The target was the DUF465 domain-containing protein from Flavobacteriaceae.

Target sequence: MIYGVDERQQLERLHDRHKRLSLDVFDSVSTNLEKELIAEKKKELRETSLELESLMSKLHRVNS

Starting minibinder sequence: HNKLLMEIIKPFIKTIIKLLKIMFKEESPKIKKEISKVISILKKAIKQKSEKSMKKTLKKARKELKKLIKKVPKKHKAYFEAQLELLEILIKQL

The two are predicted to dock like this:
Amino acid sequence: MIYGVDERQQLERLHDRHKRLSLDVFDSVSTNLEKELIAEKKKELRETSLELESLMSKLHRVNS
Amino acid sequence: HNKLLMEIIKPFIKTIIKLLKIMFKEESPKIKKEISKVISILKKAIKQKSEKSMKKTLKKARKELKKLIKKVPKKHKAYFEAQLELLEILIKQL
């Protein structure tokens, strides 16, 4: 494995978190939850996406 | 380029497909058709044998997903935009 075990595990955790948050945002909108709660979930989703981008960019740079 | 990168990216593509399929049952027939188009292109991307061809195919999926997002109900746009954001990240890495 070119990447360490810890990096692979972190990538999987972030990937799972992104999936869970995506479904949570959908459920929250579908059940008509408060706008502030939905915004909070969207913020968490955006933060997760940024962490994924950062980790993927780091792994790509190391292996290029 | 590093072919390991394609193996890292494929699970993310599969996840986008799964999440789009979940919305399939919640949308009108018109929207279902557009979702199917995006899914078809993403499945094709998984089958590509080079990073270059995978990137090209993912860019086609991005174009169709952007069109889909314009058509979906306002309350559903955030869900599809999250998938577009992930897709953009994948394209950027290739």

All structures and binding outcomes here were predicted in silico, from a model's assessment of the interface, rather than measured.

Mutating the binder's leucine 86 to asparagine, in helix 4, was predicted to destabilize the complex. Neither this variant nor its parent, the starting design, had a reliable pose on the target, so contacts could not explain the result. The starting design remained the parent.

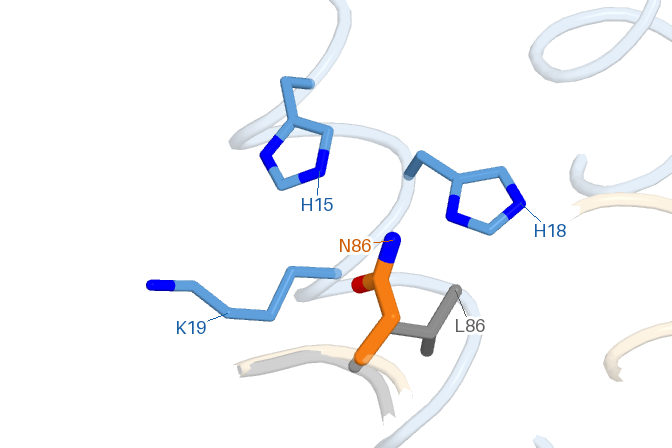
Leucine 86 to asparagine near target His15, His18 and Lys19, with the old binder laid onto the new pose, the old side chain gray, the new one orange and target residues blue. In every panel, a dashed line is a polar contact in that particular model; a bond that most other predictions lack is treated as absent in the text.

Changing isoleucine 22 to leucine, in binder helix 1, left predicted stability about the same. The mutation only moved a branch in a hydrophobic side chain, and the binder's placement stayed uncertain. It was not kept.

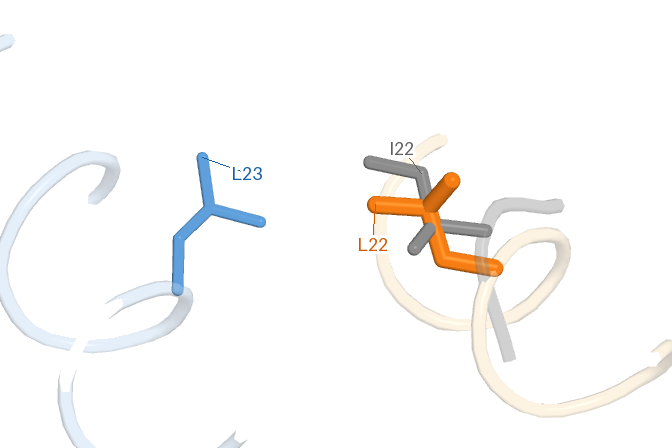
Isoleucine 22 to leucine, shown with target Leu23.

Serine 28 to asparagine, in a binder loop, made no appreciable difference to the prediction. One small polar residue replaced another without producing a dependable pose, and the parent stood.

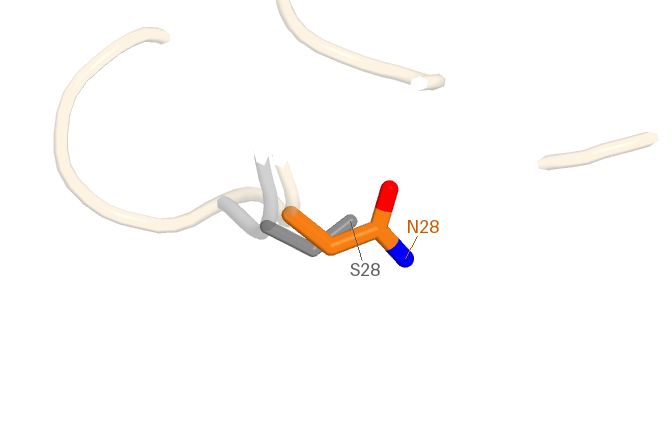
Serine 28 to asparagine, with no target residue close enough to be drawn.

A variant combining lysine 75 to arginine with leucine 90 to lysine, both in helix 4, was predicted to destabilize the complex. The first mutation preserved a positive charge, while the second put one in place of a hydrophobic group. With no trustworthy pose, the loss could not be traced to either, and both were dropped.

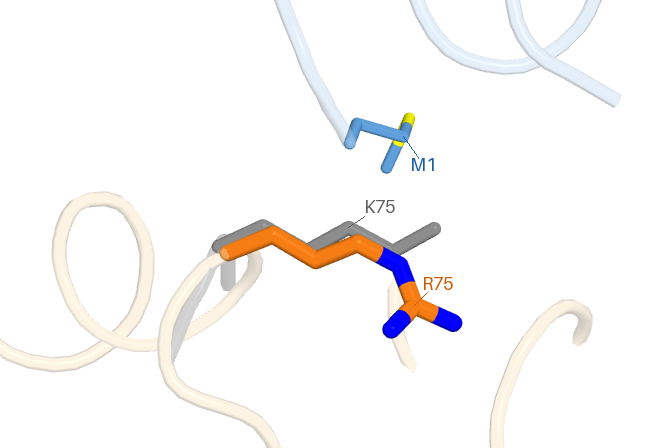
Lysine 75 to arginine near target Met1, with the old binder laid onto the new pose.

Lysine 75 to phenylalanine, together with tyrosine 79 to tryptophan, lowered the predicted stability. The added aromatic bulk on helix 4 left the docking unresolved, so there were no contacts to interpret. Neither mutation was retained.

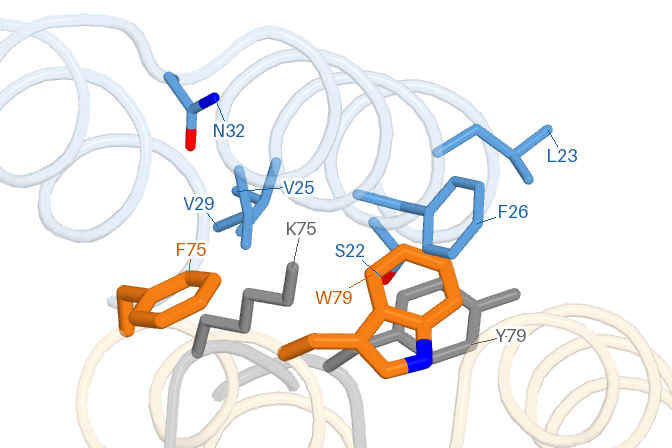
Tyrosine 79 to tryptophan and lysine 75 to phenylalanine, with target Ser22, Leu23, Val25, Phe26, Val29 and Asn32.

Pairing leucine 19 to phenylalanine in helix 1 with glutamine 93 to asparagine in helix 4 was predicted to be roughly neutral. A larger hydrophobic side chain and a shorter amide still gave no settled binding mode, and the starting design stayed the parent.

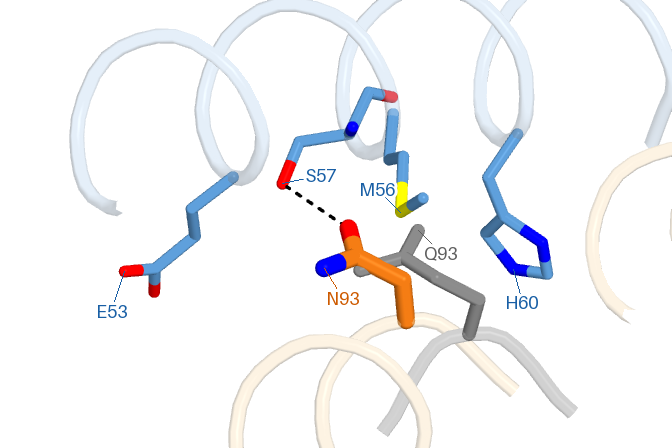
Glutamine 93 to asparagine, with target Glu53, Met56, Ser57 and His60.

Phenylalanine 12 to serine in helix 1, combined with glutamine 93 to asparagine, was predicted to stabilize the complex. A credible pose now appeared, in which binder Ser12 hydrogen-bonded to target His15 and binder Asn93 to target Ser57. A small hydroxyl-bearing residue may have suited the polar histidine better than a bulky ring did, but neither mutation was tested alone, so the gain belonged to the pair. This variant became the parent.

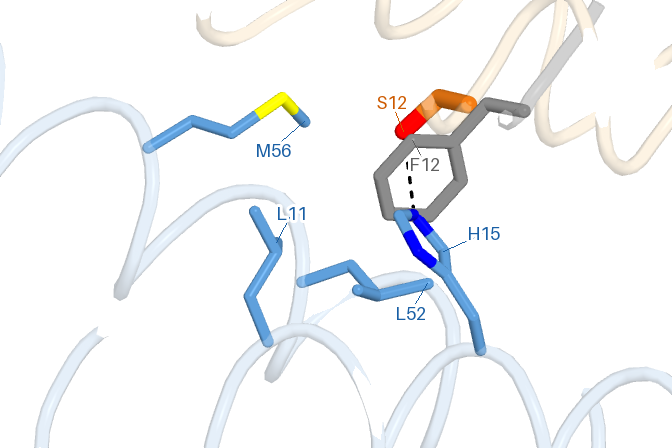
Phenylalanine 12 to serine, with target Leu11, His15, Leu52 and Met56.

With leucine 5 to methionine, near the start of helix 1, the complex was predicted to be much more stable. Both the old and new side chains rested against target His60, and the new contacts arose nearby: binder Leu4 reached His60, while binder Ile8 met target Tyr3 and His60. Methionine's flexible, unbranched chain may have let this end of the helix settle more closely onto the target. The new parent carried Met5, Ser12 and Asn93.

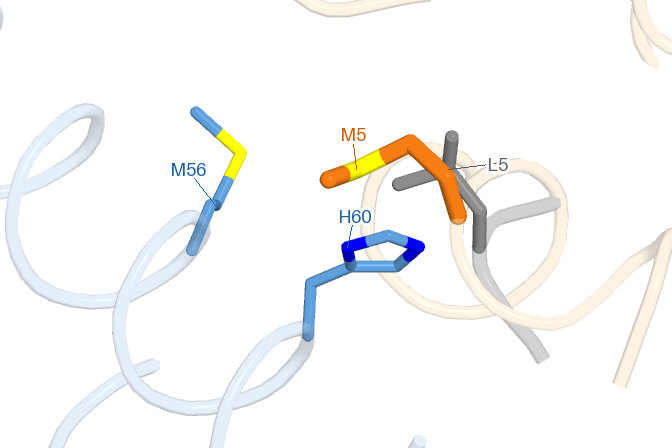
Leucine 5 to methionine, with target Met56 and His60.

Leucine 19 to phenylalanine, on its own, was predicted to destabilize the complex severely. Binder Leu19 had nestled against target Lys19 and Ser22, whereas the variant could no longer be placed with confidence. The rigid ring was probably a poor fit for that space. Its earlier neutral showing had come in a binder with no defined pose to lose. Leucine was kept.

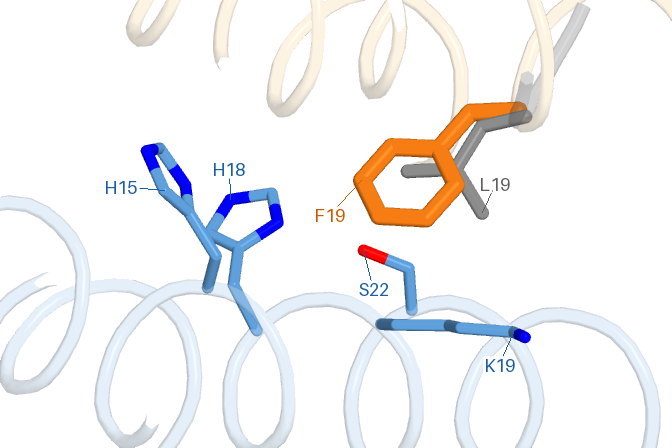
Leucine 19 to phenylalanine, with target His15, His18, Lys19 and Ser22.

Combining leucine 4 to phenylalanine, in helix 1, with leucine 19 to phenylalanine caused a large predicted destabilization. Binder Leu4 had touched target Ile2, His60 and Asn63; Phe4 kept Asn63 but exchanged the others for Tyr3 and Leu59. Binder Phe19 lay against target Ser22 and Leu23, leaving target Lys19. On helix 4, binder Gln83 lost its hydrogen bond to target His18, and binder Glu85 traded its salt bridge with target Arg46 for a hydrogen bond to Ser49. Phe19 alone had been enough for a loss of this size, so the role of Phe4 was unclear. Both were discarded.

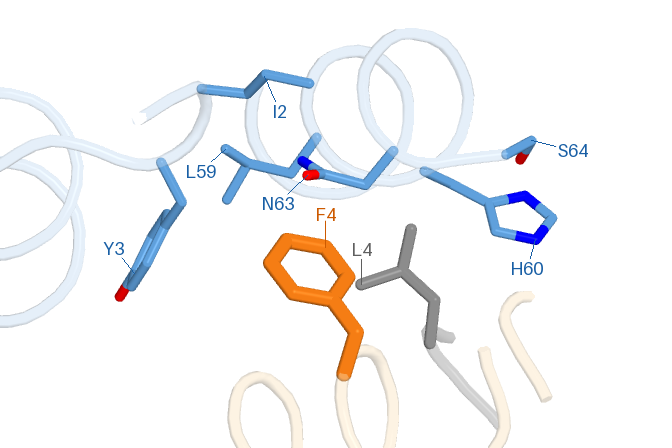
Leucine 4 to phenylalanine, with target Ile2, Tyr3, Leu59, His60, Asn63 and Ser64.

The variant with leucine 4 to phenylalanine and serine 12 to isoleucine was predicted to destabilize the complex. Binder Ile12 still touched target His15 but had no hydroxyl to hydrogen-bond with it. Binder Phe4 contacted only target Leu59 and Asn63, and binder Ile8 came away from target Tyr3, Leu59 and His60. Either the missing bond or the looser end of helix 1 could have been responsible, and the parent was unchanged.

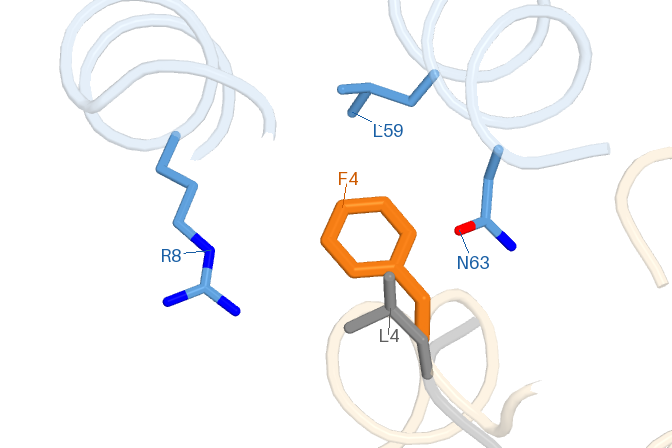
Leucine 4 to phenylalanine near target Arg8, Leu59 and Asn63, with the old binder laid onto the new pose.

Predicted stability fell when leucine 4 to phenylalanine was paired with leucine 68 to valine. Binder position 68, in helix 3, had no lasting contact with the target in either form, so any effect there was presumably indirect, perhaps through the binder's own packing. Binder Phe4 again left target Ile2 and His60 for Tyr3 and Leu59. Binder Ile8 also lost His60, and binder Asn93 lost the hydrogen bond it made to target Glu53 in the parent. Neither mutation was carried forward.

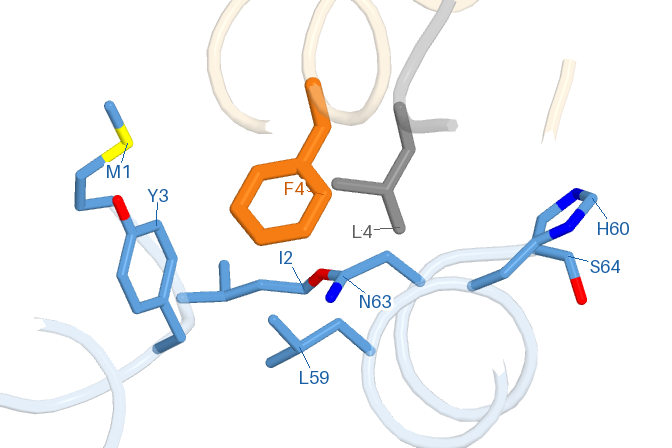
Leucine 4 to phenylalanine, with target Met1, Ile2, Tyr3, Leu59, His60, Asn63 and Ser64.

Leucine 4 to phenylalanine with tyrosine 79 to alanine was predicted to destabilize the complex. Binder Tyr79 had spanned target Ser22, Leu23 and Phe26, but alanine reached only Phe26. Binder Phe4 sat against target Met1, Tyr3 and Asn63, again without Ile2 or His60, and the hydrogen bonds from binder Gln83 and Asn93 to target His18 and Glu53, respectively, disappeared. The parent was retained.

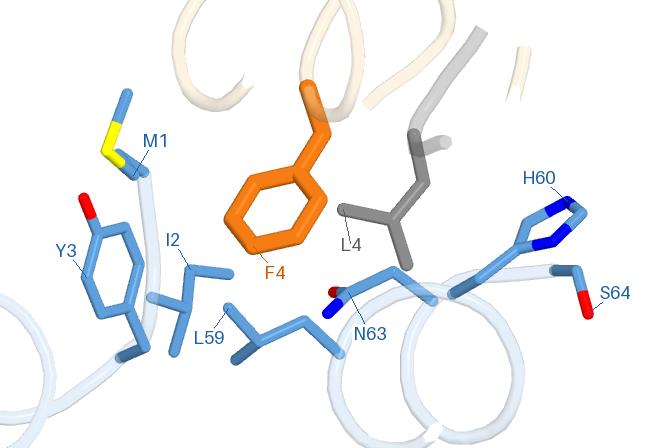
Leucine 4 to phenylalanine, shown among target Met1, Ile2, Tyr3, Leu59, His60, Asn63 and Ser64.

Tyrosine 79 to alanine by itself reduced the predicted stability, so this mutation did not need Phe4 to incur a penalty. Contact with target Ser22 and Leu23 was again lost, as was the bond from binder Gln83 to target His18. Binder Leu19 gained target Leu23 and binder Lys75 gained target Val29, but these evidently did not compensate. A methyl group probably could not cover the patch that the broad tyrosine ring had, and Tyr79 stayed.

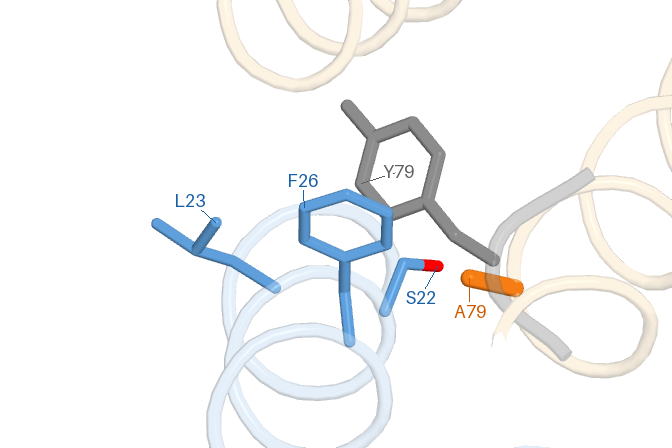
Tyrosine 79 to alanine, with target Ser22, Leu23 and Phe26.

Methionine 23 to alanine, in helix 1, left the complex about as stable as the parent in the prediction. Binder Met23 had leaned on target Phe26, while alanine made no persistent contact, suggesting that this interaction was dispensable. Binder Leu4 and Ile8 lost target His60, although binder Met5 gained target Leu59 and binder Ala78 gained target Lys42. Losing those His60 contacts therefore did not always bring a net penalty. The mutation was not adopted.

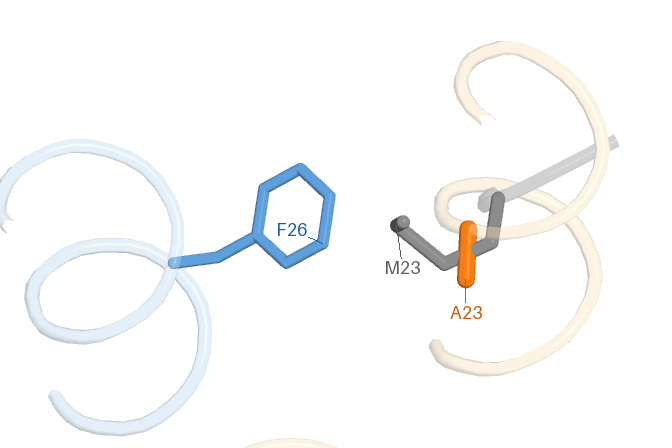
Methionine 23 to alanine, with target Phe26.

Isoleucine 22 to tyrosine, together with tyrosine 79 to alanine, was predicted to destabilize the complex. Binder Ile22 had touched only target Leu23, whereas Tyr22 also reached Phe26 and Asp27 and hydrogen-bonded to the latter. Binder Ala79 once more gave up target Ser22 and Leu23. The added contacts did not rescue the alanine mutation, though the value of Tyr22 alone remained unknown. Both mutations were set aside.

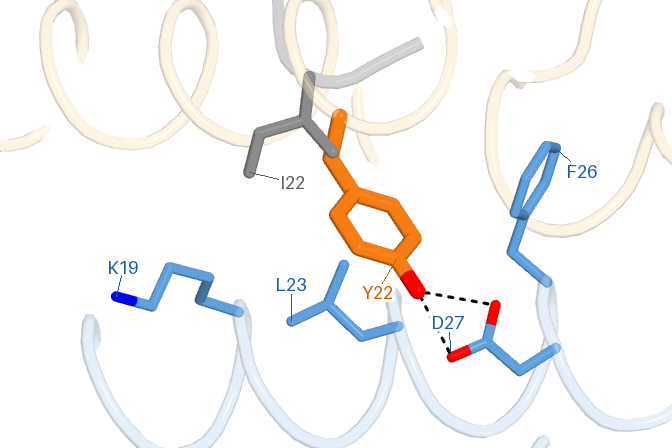
Isoleucine 22 to tyrosine, with target Lys19, Leu23, Phe26 and Asp27.

The best design overall carried leucine 5 to methionine, phenylalanine 12 to serine and glutamine 93 to asparagine. It was predicted to form a far more stable complex than the starting design, with a confidently modelled interface.

Final sequence: HNKLMMEIIKPSIKTIIKLLKIMFKEESPKIKKEISKVISILKKAIKQKSEKSMKKTLKKARKELKKLIKKVPKKHKAYFEAQLELLEILIKNL

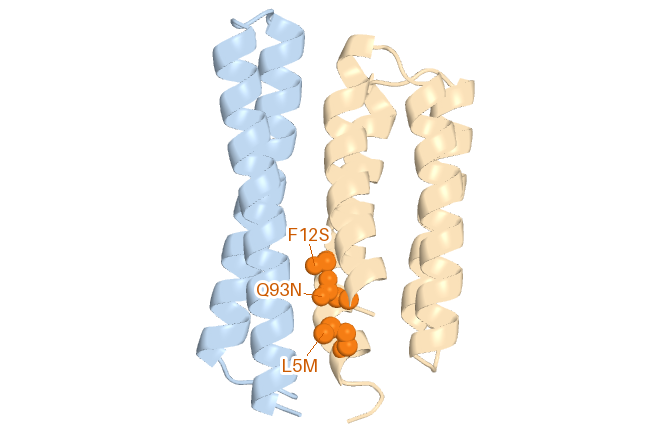
The whole final complex, with the target pale blue, the binder pale orange and the side chains that differ from the start as orange spheres.

The predictions favored a binder that laid helices 1 and 4 along the target's helices, with hydrophobic side chains at both ends of the site. Around target Ile2, Tyr3, Met56, Leu59 and His60, these were the aliphatic Leu4, Met5, Ile8 and Ile9, with flexible Met5 giving the clearest single gain. Around target Lys19, Ser22, Leu23 and Phe26, the preference was for a moderately sized Leu19 and a broad aromatic Tyr79, while Met23 could be shortened with little effect.

Between these patches, the favored design placed a small polar Ser12 against target His15, though its contribution was never isolated. On helix 4, Gln83 hydrogen-bonded to target His18 and Ser22, Glu85 paired with target Arg46, and Lys92 and Asn93 engaged target Glu53. Binder Leu86, Ile89 and Leu90 added nonpolar packing alongside them. Of these helix 4 residues, Gln83, Glu85, Ile89 and Lys92 were never mutated, so their roles rested on the modelled pose alone.

The predictions argued most clearly against phenylalanine at binder position 19 and alanine at 79. With less certainty, they disfavored asparagine at 86, tested only before a reliable pose existed, and phenylalanine at 4, which appeared only in destabilizing pairs and was never tested alone.